A nanobody against bacterial thioredoxin 1, change by change

The target was bacterial thioredoxin 1: MADVYKTETITRAEVDSLDGVTVLDFGTNWCGHCRSAEPHIERALAEYPQINHIKVEDGPGRPLGRSYRVKLWPTLVFVRLGQELARVVRPTDAKVVGDAAAQATIPLSD

The starting binder was a nanobody: EVQLVESGGGVVQPGGSLRLSCAASGFTVSPNSMYWYRQAAGIERELIASIFQGGKIEYVDSVKGRFTISRDNSENTMYLQMNSLRAEDTGLYYCAALFINRRSWGAERYWGQGTLVTVSS

Structure prediction before any mutation:
Amino acid sequence: MADVYKTETITRAEVDSLDGVTVLDFGTNWCGHCRSAEPHIERALAEYPQINHIKVEDGPGRPLGRSYRVKLWPTLVFVRLGQELARVVRPTDAKVVGDAAAQATIPLSD
Amino acid sequence: EVQLVESGGGVVQPGGSLRLSCAASGFTVSPNSMYWYRQAAGIERELIASIFQGGKIEYVDSVKGRFTISRDNSENTMYLQMNSLRAEDTGLYYCAALFINRRSWGAERYWGQGTLVTVSS
């Protein structure tokens, strides 16, 4: 049961409507930085089971990654209700991801 | 197992009304995003109505003001009320749902089998 980067099945409009905190994890399965970052991402997000984690393959002509202006892999974009709450590029430890997850789970104003 | 089953299709005269149902099992209709599509013969499926996770609703222009999407969480069912039907509304109507699978860290789209709507004089 390996979770891999998959062709996107969710649109930007659908992402913008999500009520739960979601991290969009943009990358590719052949990306060395993506493979190096994965244990850090998994360890950090294990402490945030309320965060939806969606792995999305990115590349030229991929609408979702283009809409977030993703330039490097992996890039994690934390979102809720159409708002980007945090972004992490090429994490090298779990703390960086965990700090972003903590920031993203701070309640939004009523 | 995620399943979507449409019902409520039939034959109706122009100007008539139908209500389609999409019964869901294996997930809850709220808060998941859900959709109605239609497909005329020989044409790609067309998205016609959306109800998003936060309750935002969108329609394509050709059905705005005539179709209303809704859902009933107690019956785990989504509806499409179709009024002022026209011949060009004829086709197979599919419901679809977006499900975020936490075990596979992905978003998946599920489809029903479709219900036929025929608008004919």
């Amino acid at each position: 049961m390996a979770d891999v980067y998959k062709t996107e099945t969710i649109t930007r409009a659908e992402v913008d409507s999500l009520d739960g905190v979601t991290v969009l994890d943009f990358g590719t399965n052949w990306c060395g930085h993506c493979r190096s970052a994965e244990p850090h991402i998994e360890r950090a997000l294990a402490e945030y089971p309320q965060i939806n984690h969606i792995k999305v393959e990115d590349g030229p002509g991929r609408p979702l990654g283009r809409s977030y202006r993703v330039k490097l892999w992996p890039t994690l974009v934390f979102v809720r209700l159409g708002q980007e709450l945090a972004r992490v590029v090429r994490p090298t430890d779990a703390k960086v991801v965990g700090d972003a997850a903590a920031q993203a789970t701070i309640p939004l104003s009523d | 197992e995620v399943q979507l089953v449409e019902s409520g299709g039939g034959v109706v005269q122009p100007g008539g009304s139908l209500r389609l149902s999409c019964a869901a099992s294996g997930f809850t209709v709220s808060p998941n995003s859900m959709y109605w599509y239609r497909q005329a013969a020989g044409i790609e499926r067309e998205l016609i109505a959306s109800i998003f996770q936060g309750g935002k609703i969108e329609y394509v222009d050709s059905v705005k003001g005539r179709f209303t999407i809704s859902r009933d969480n107690s019956e785990n069912t989504m509806y499409l009320q179709m009024n002022s039907l026209r011949a060009e509304d004829t086709g197979l109507y599919y419901c679809a749902a977006l499900f975020i699978n936490r075990r596979s860290w992905g978003a998946e789209r599920y489809w029903g089998q479709g219900t036929l709507v025929t608008v004919s004089s």

The site comprised target helix residues A13, E14, D16 and S17, the strand from N52 to K55, and loop residues including D3, K6, T9, I10, L18, D19 and P49. Numbering runs sequentially along each chain, without an antibody scheme. All structures and outcomes came from computational predictions; none was measured. Each round changed the parent, the best design so far. Changes always refer to the binder, and the residues they contact to the target.

Round 1 tried F52->L + E108->K. F52, in CDR2, lay against A13, E14 and S17, while E108, in CDR3, grazed T9. The calculation disfavored the pair. No reliable binding arrangement emerged, leaving the cause open between the lost ring and the reversed charge.

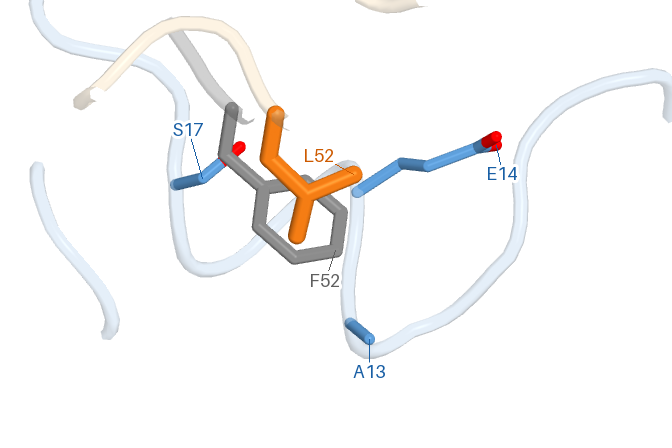
F52->L beside target A13, E14 and S17, with the old side chain gray, the new one orange and target residues blue. Each close-up shows one of several predicted models, with close polar atoms joined by dashes; the text follows the consensus of the predictions, so the two can differ.

Round 2 made L98->I + G106->L in CDR3. L98 rested against I10 and E14, and G106 brushed H53 and I54. This was predicted to be deleterious, with the binder's placement uncertain. Altered branching or the loss of glycine's flexibility may have distorted the loop.

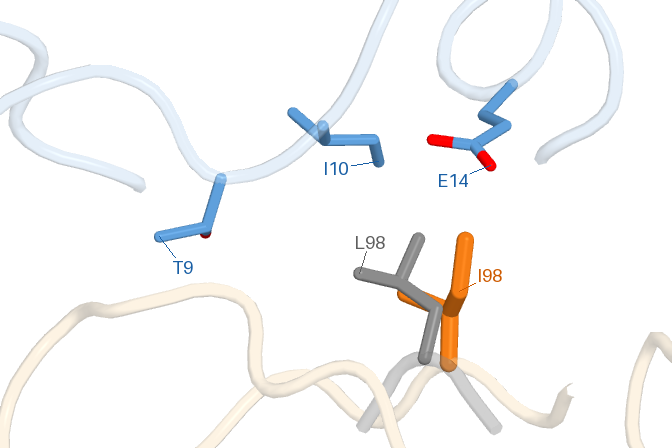
L98->I with target T9, I10 and E14.

In round 3 came R103->Q + A107->K, also in CDR3. R103 scarcely reached D3; A107 touched I10 and hydrogen-bonded to T9 through its backbone. The variant was disfavored and could not be placed reliably. Lysine may have been too long for alanine's space.

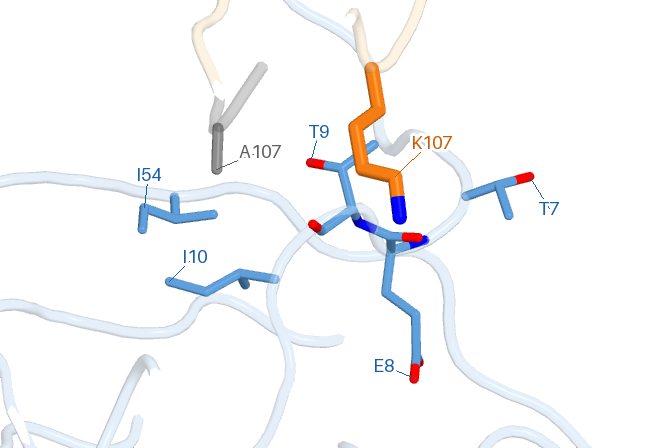
A107->K, overlaid on the parent's pose, with target T7, E8, T9, I10 and I54.

Round 4 combined Y35->Q + L98->Q. Y35, in CDR1, leaned on E14 and hydrogen-bonded to it, while L98 met I10 and E14. The calculation disfavored this and gave no dependable complex. Flexible, polar glutamines plausibly provided less packing surface.

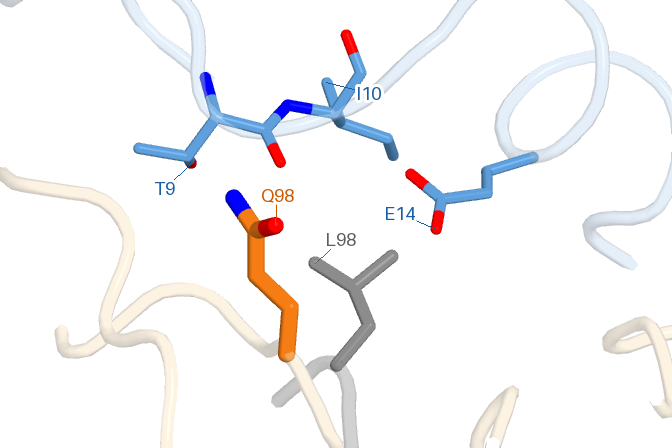
L98->Q, overlaid on the parent's pose, with target T9, I10 and E14.

Round 5 tested Y35->R alone, replacing the ring and hydroxyl that met E14. It was predicted to be deleterious. The geometry was unresolved, but offering a positive charge to a glutamate apparently did not make up for the tyrosine.

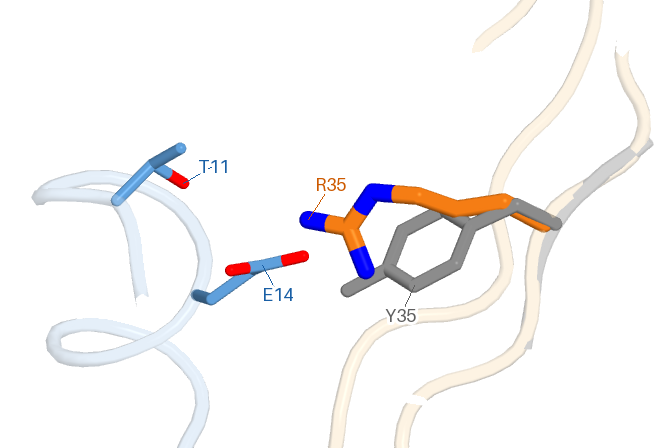
Y35->R, overlaid on the parent's pose, with target T11 and E14.

Round 6 paired Q53->N + A107->N. Q53, in CDR2, touched L18 and hydrogen-bonded to the D19 backbone; A107 lay along T9 and I10. The pair was disfavored, without a trustworthy structure. Shorter reach at 53 or polar bulk at 107 could have been responsible.

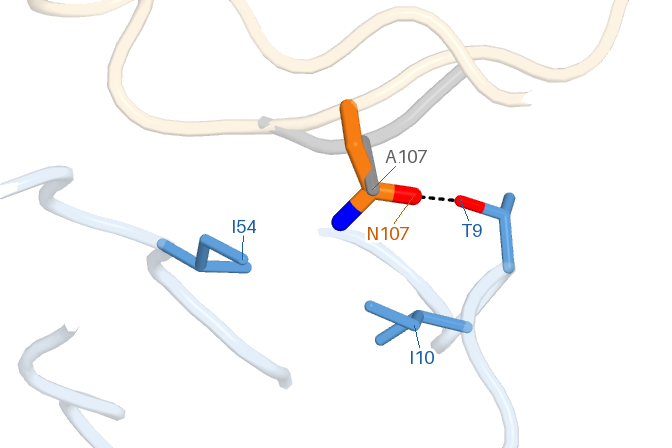
A107->N with target T9, I10 and I54.

Round 7 introduced F52->N + L98->H, where F52 covered the target helix and L98 contacted I10 and E14. The predicted effect was deleterious. Placement was uncertain, though making both hydrophobic residues more polar probably cost packing.

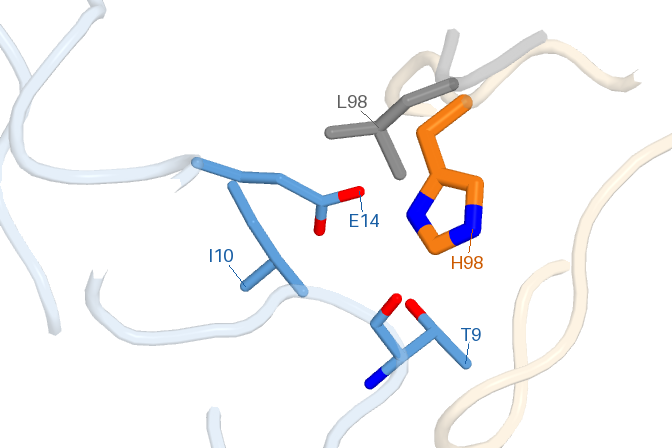
L98->H, overlaid on the parent's pose, with target T9, I10 and E14.

Round 8 used F52->N + R102->L. F52 lay on the helix, and R102, in CDR3, hydrogen-bonded to target N52 and the P49 backbone. The calculation disfavored the variant and left its position unsettled. Leucine cannot form side-chain hydrogen bonds, but that effect could not be separated from losing the ring.

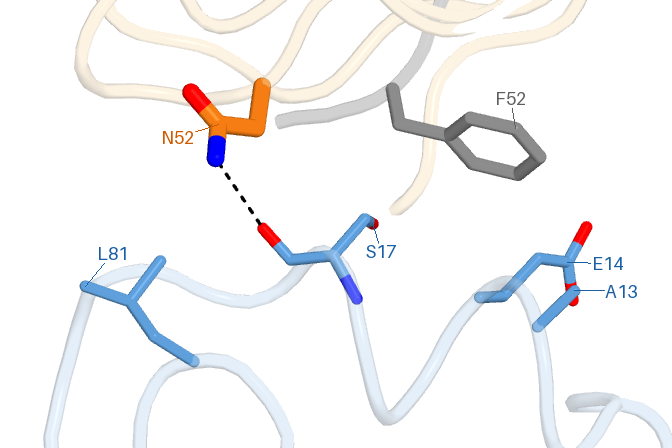
F52->N with target A13, E14, S17 and L81.

Round 9 made the single CDR3 change R109->Y. The arginine had formed a salt bridge with E14 and a hydrogen bond to the T9 backbone. Replacing it was predicted to be deleterious. No new contacts could be assigned, but neutral tyrosine presumably left E14's charge less well compensated.

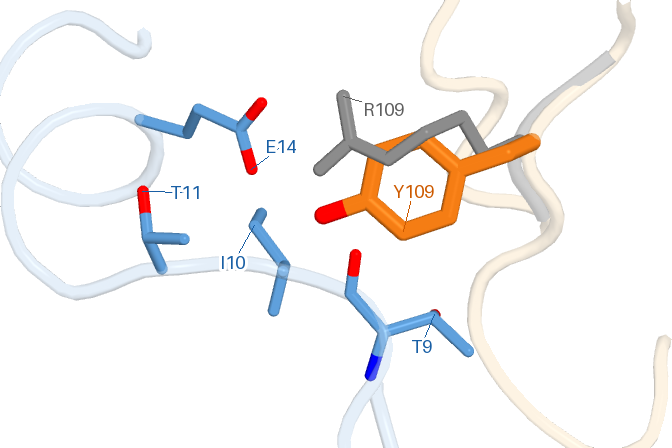
R109->Y, overlaid on the parent's pose, with target T9, I10, T11 and E14.

Round 10 tried W105->K in CDR3. W105 lay against D3, H53 and K55, with a hydrogen bond joining its backbone to that of K55. The calculation favored the change, and this variant became the parent. Lysine kept those contacts and added salt bridges to D3 and E42. Its hydrocarbon stem likely preserved the packing while its charged tip suited the acidic neighbors.

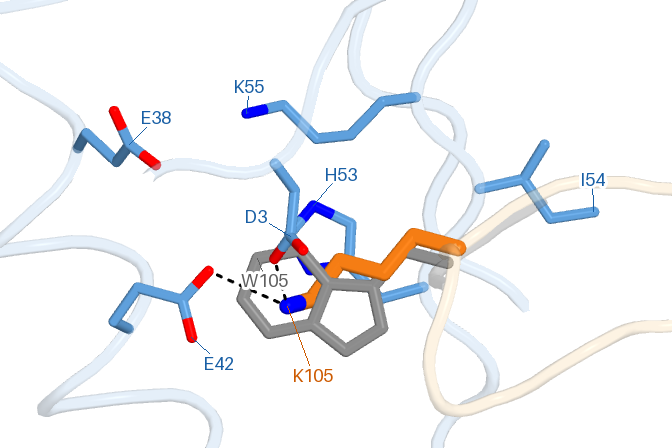
W105->K with target D3, E38, E42, H53, I54 and K55.

Round 11 combined P31->R + S104->L. P31, in CDR1, had no persistent target contact, and S104, in CDR3, hydrogen-bonded to K6 through its backbone. The pair was predicted to be beneficial and was carried forward. R31 found no lasting partner, and L104 kept the backbone bond. Relative to the round 10 parent, F52 gained contact with A13 and E14, and Q53 with S17, while binder I100 left L18 and I54. The loops may have resettled, but contacts at the changed positions did not explain the gain.

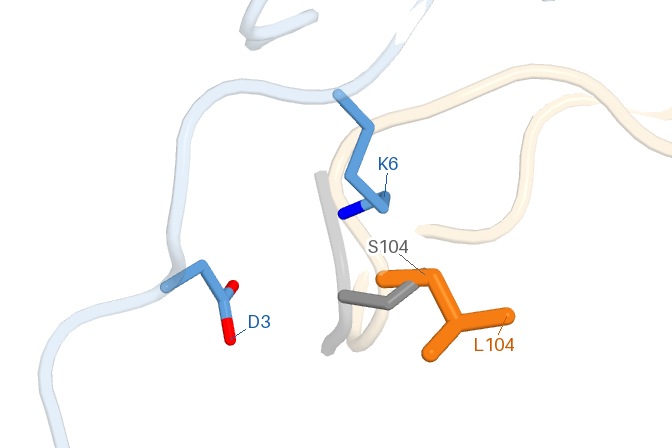
S104->L with target D3 and K6.

Round 12 tested F52->T, replacing the ring over A13, E14 and S17. It was disfavored by the calculation. Threonine retained only S17 of these and hydrogen-bonded to D19. Binder Y35 switched its hydrogen bond from E14 to S17, binder Y37 and G54 gained bonds to E14 and D19 respectively, and Q53 lost S17 and D19. The rearranged polar network apparently could not replace broad coverage of the helix.

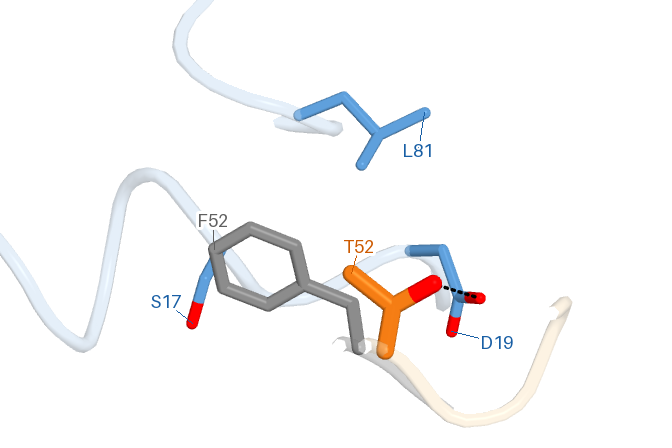
F52->T, with the parent overlaid on the new pose, beside target S17, D19 and L81.

Round 13 made F52->Y + G54->N in CDR2. F52 covered A13, E14 and S17, whereas G54 had no consistent partner. The calculation favored the pair, and both entered the parent. Tyrosine preserved the ring's contacts, and N54 settled against S17. Extending helix coverage while keeping an aromatic ring may have helped, though neither change was tested alone.

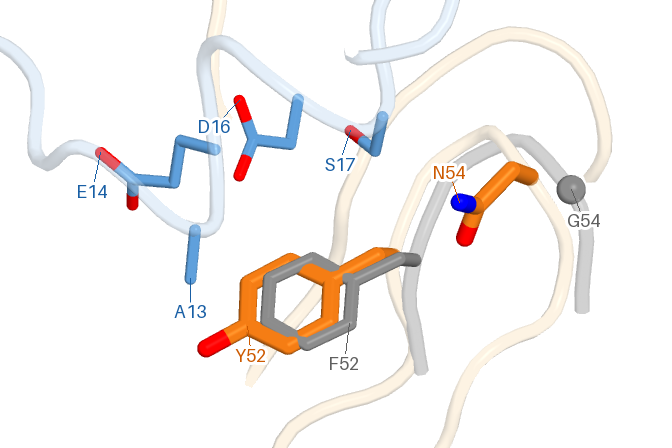
F52->Y + G54->N with target A13, E14, D16 and S17.

In round 14 came Q53->L + F99->E. Q53 now touched S17 and L18, while F99, in CDR3, made no regular target contact. The result was predicted to be deleterious. L53 held only L18, E99 found no partner, and A107 lost its packing against T9. Leucine may have suited this partly polar edge less well, or F99 may have supported the loop's shape.

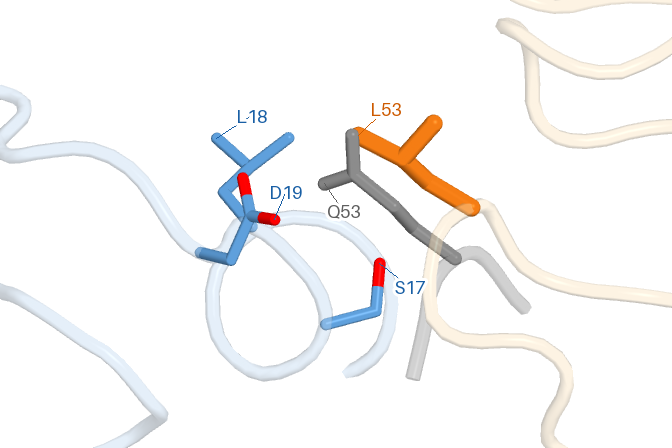
Q53->L with target S17, L18 and D19.

Round 15 tried Y35->A + Y52->V. Y35 hydrogen-bonded to E14, and Y52 spanned A13, E14 and S17. The calculation disfavored this combination. A35 no longer held the target, although V52 kept its predecessor's partners. Q53 lost S17 and L18, and A107 its packing against T9, while binder S33 met E14 and R109 met T9. The smaller side chains probably filled the interface less completely.

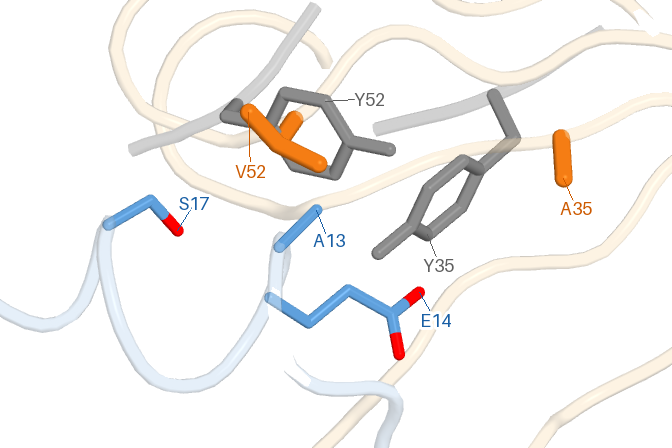
Y35->A + Y52->V with target A13, E14 and S17.

Round 16 paired Q53->R + L104->D. Q53 rested on S17 and L18, and the L104 backbone bonded to K6. The pair was predicted to be strongly deleterious. R53 traded those contacts for a salt bridge to D19, and D104 kept the backbone bond; I100 regained L18, while A107 lost packing against T9. An exposed salt bridge may have repaid little of the lost packing, and aspartate near target D3 may have been repelled.

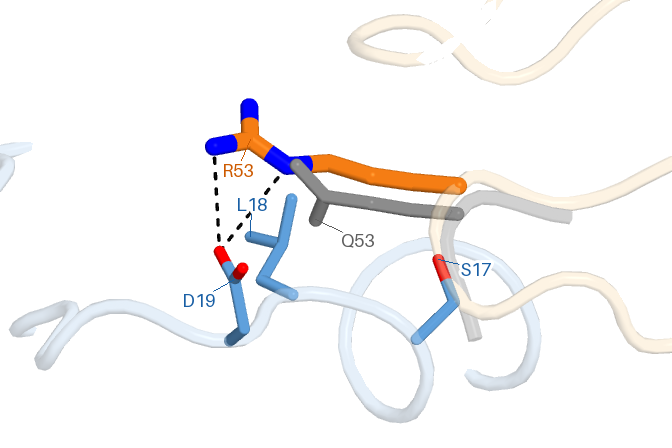
Q53->R with target S17, L18 and D19.

Round 17 introduced N32->S + K105->N. N32, in CDR1, had no stable partner; K105 lay along D3, H53 and K55 and formed a salt bridge with D3. This was disfavored by the calculation. S32 remained unengaged, and N105 kept the strand contacts but lost D3. A107 lost packing against T9, while Q53 regained the D19 backbone and I100 regained L18. The missing charge was the likeliest cause, consistent with round 10.

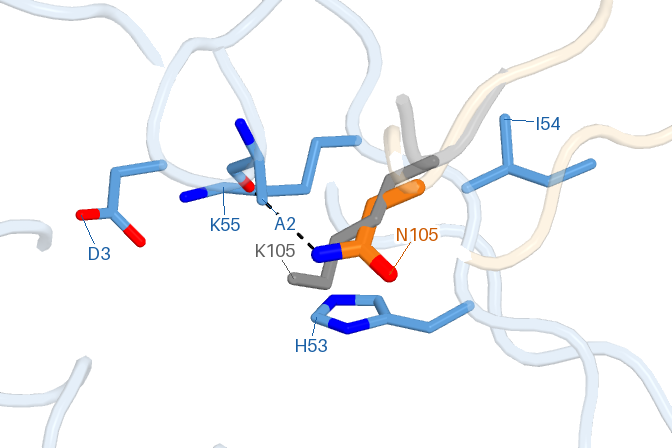
K105->N with target A2, D3, H53, I54 and K55.

Round 18 made Y35->L + L98->I. Both original residues touched E14, with Y35 hydrogen-bonding to it and L98 also meeting I10. The calculation strongly disfavored the pair. L35 only grazed E14, whereas I98 kept leucine's partners. Y52 lost A13 and Q53 lost S17 and L18, though I100 reached L18. Removing the tyrosine or altering the branching at 98 may have unseated CDR2.

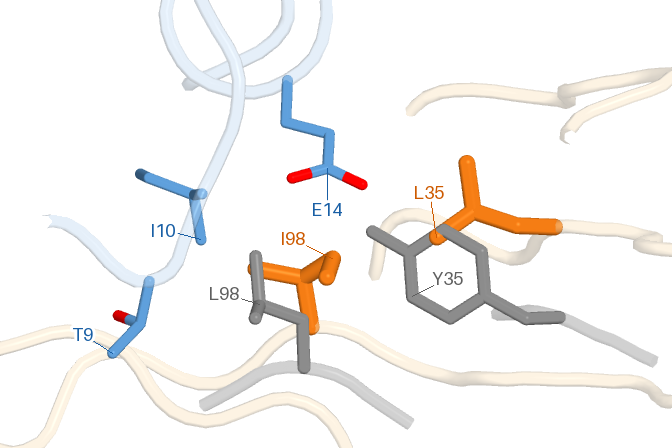
Y35->L + L98->I with target T9, I10 and E14.

Round 19 combined L98->G + L104->Y. L98 sat against I10 and E14, and L104 made its backbone bond to K6. The predicted effect was strongly deleterious. G98 lost I10 and hardly reached E14, while Y104 kept the bond and also leaned on K6. I100 gained L18, and A107 lost packing against T9. A gap left at 98 probably outweighed the added contacts.

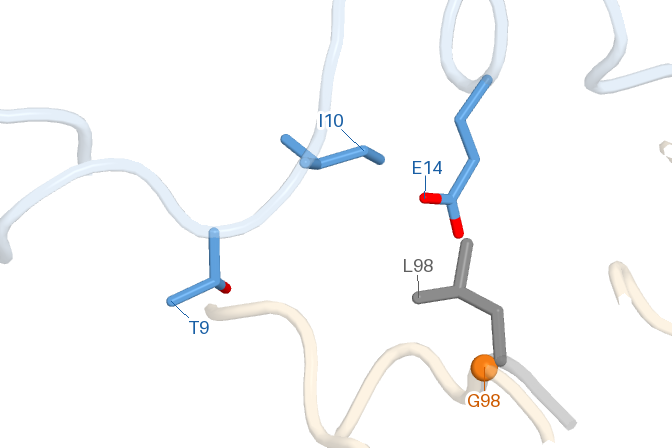
L98->G with target T9, I10 and E14.

The best design overall was that of round 13, carrying P31->R + F52->Y + G54->N + S104->L + W105->K, and the calculation strongly favored it over the start. Its sequence was: EVQLVESGGGVVQPGGSLRLSCAASGFTVSRNSMYWYRQAAGIERELIASIYQNGKIEYVDSVKGRFTISRDNSENTMYLQMNSLRAEDTGLYYCAALFINRRLKGAERYWGQGTLVTVSS

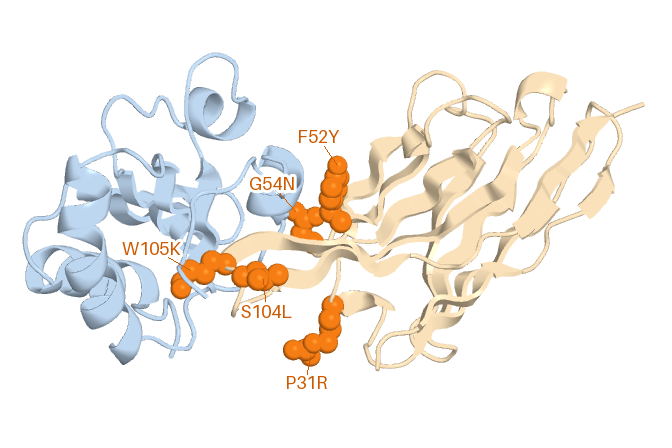
The final complex, with the target pale blue, the binder pale orange and side chains differing from the start as orange spheres.

In this confidently modelled interface, target E14 was surrounded by binder side chains. The predictions favored tyrosine at 35 to hydrogen-bond to it, arginine at 109 to pair with its charge, leucine at 98 to span it and I10, and an aromatic ring at 52 across the helix. Neutral polar residues at binder positions 33, 53 and 54 met S17.

Along the target strand and neighboring loops, the predictions favored lysine at 105, which combined packing with a positive charge near D3. The preferred design also kept binder I100 and R102 against target N52, a small residue at 107, and backbone hydrogen bonds from 104, 105 and 107 to K6, K55 and T9.

The calculations argued against replacing Y35 or R109, removing the ring at 52, and, on evidence from paired changes only, substituting Q53 or L98 or enlarging A107. They favored added polar contacts where the existing packing survived, and disfavored variants that gained a hydrogen bond or salt bridge at its expense.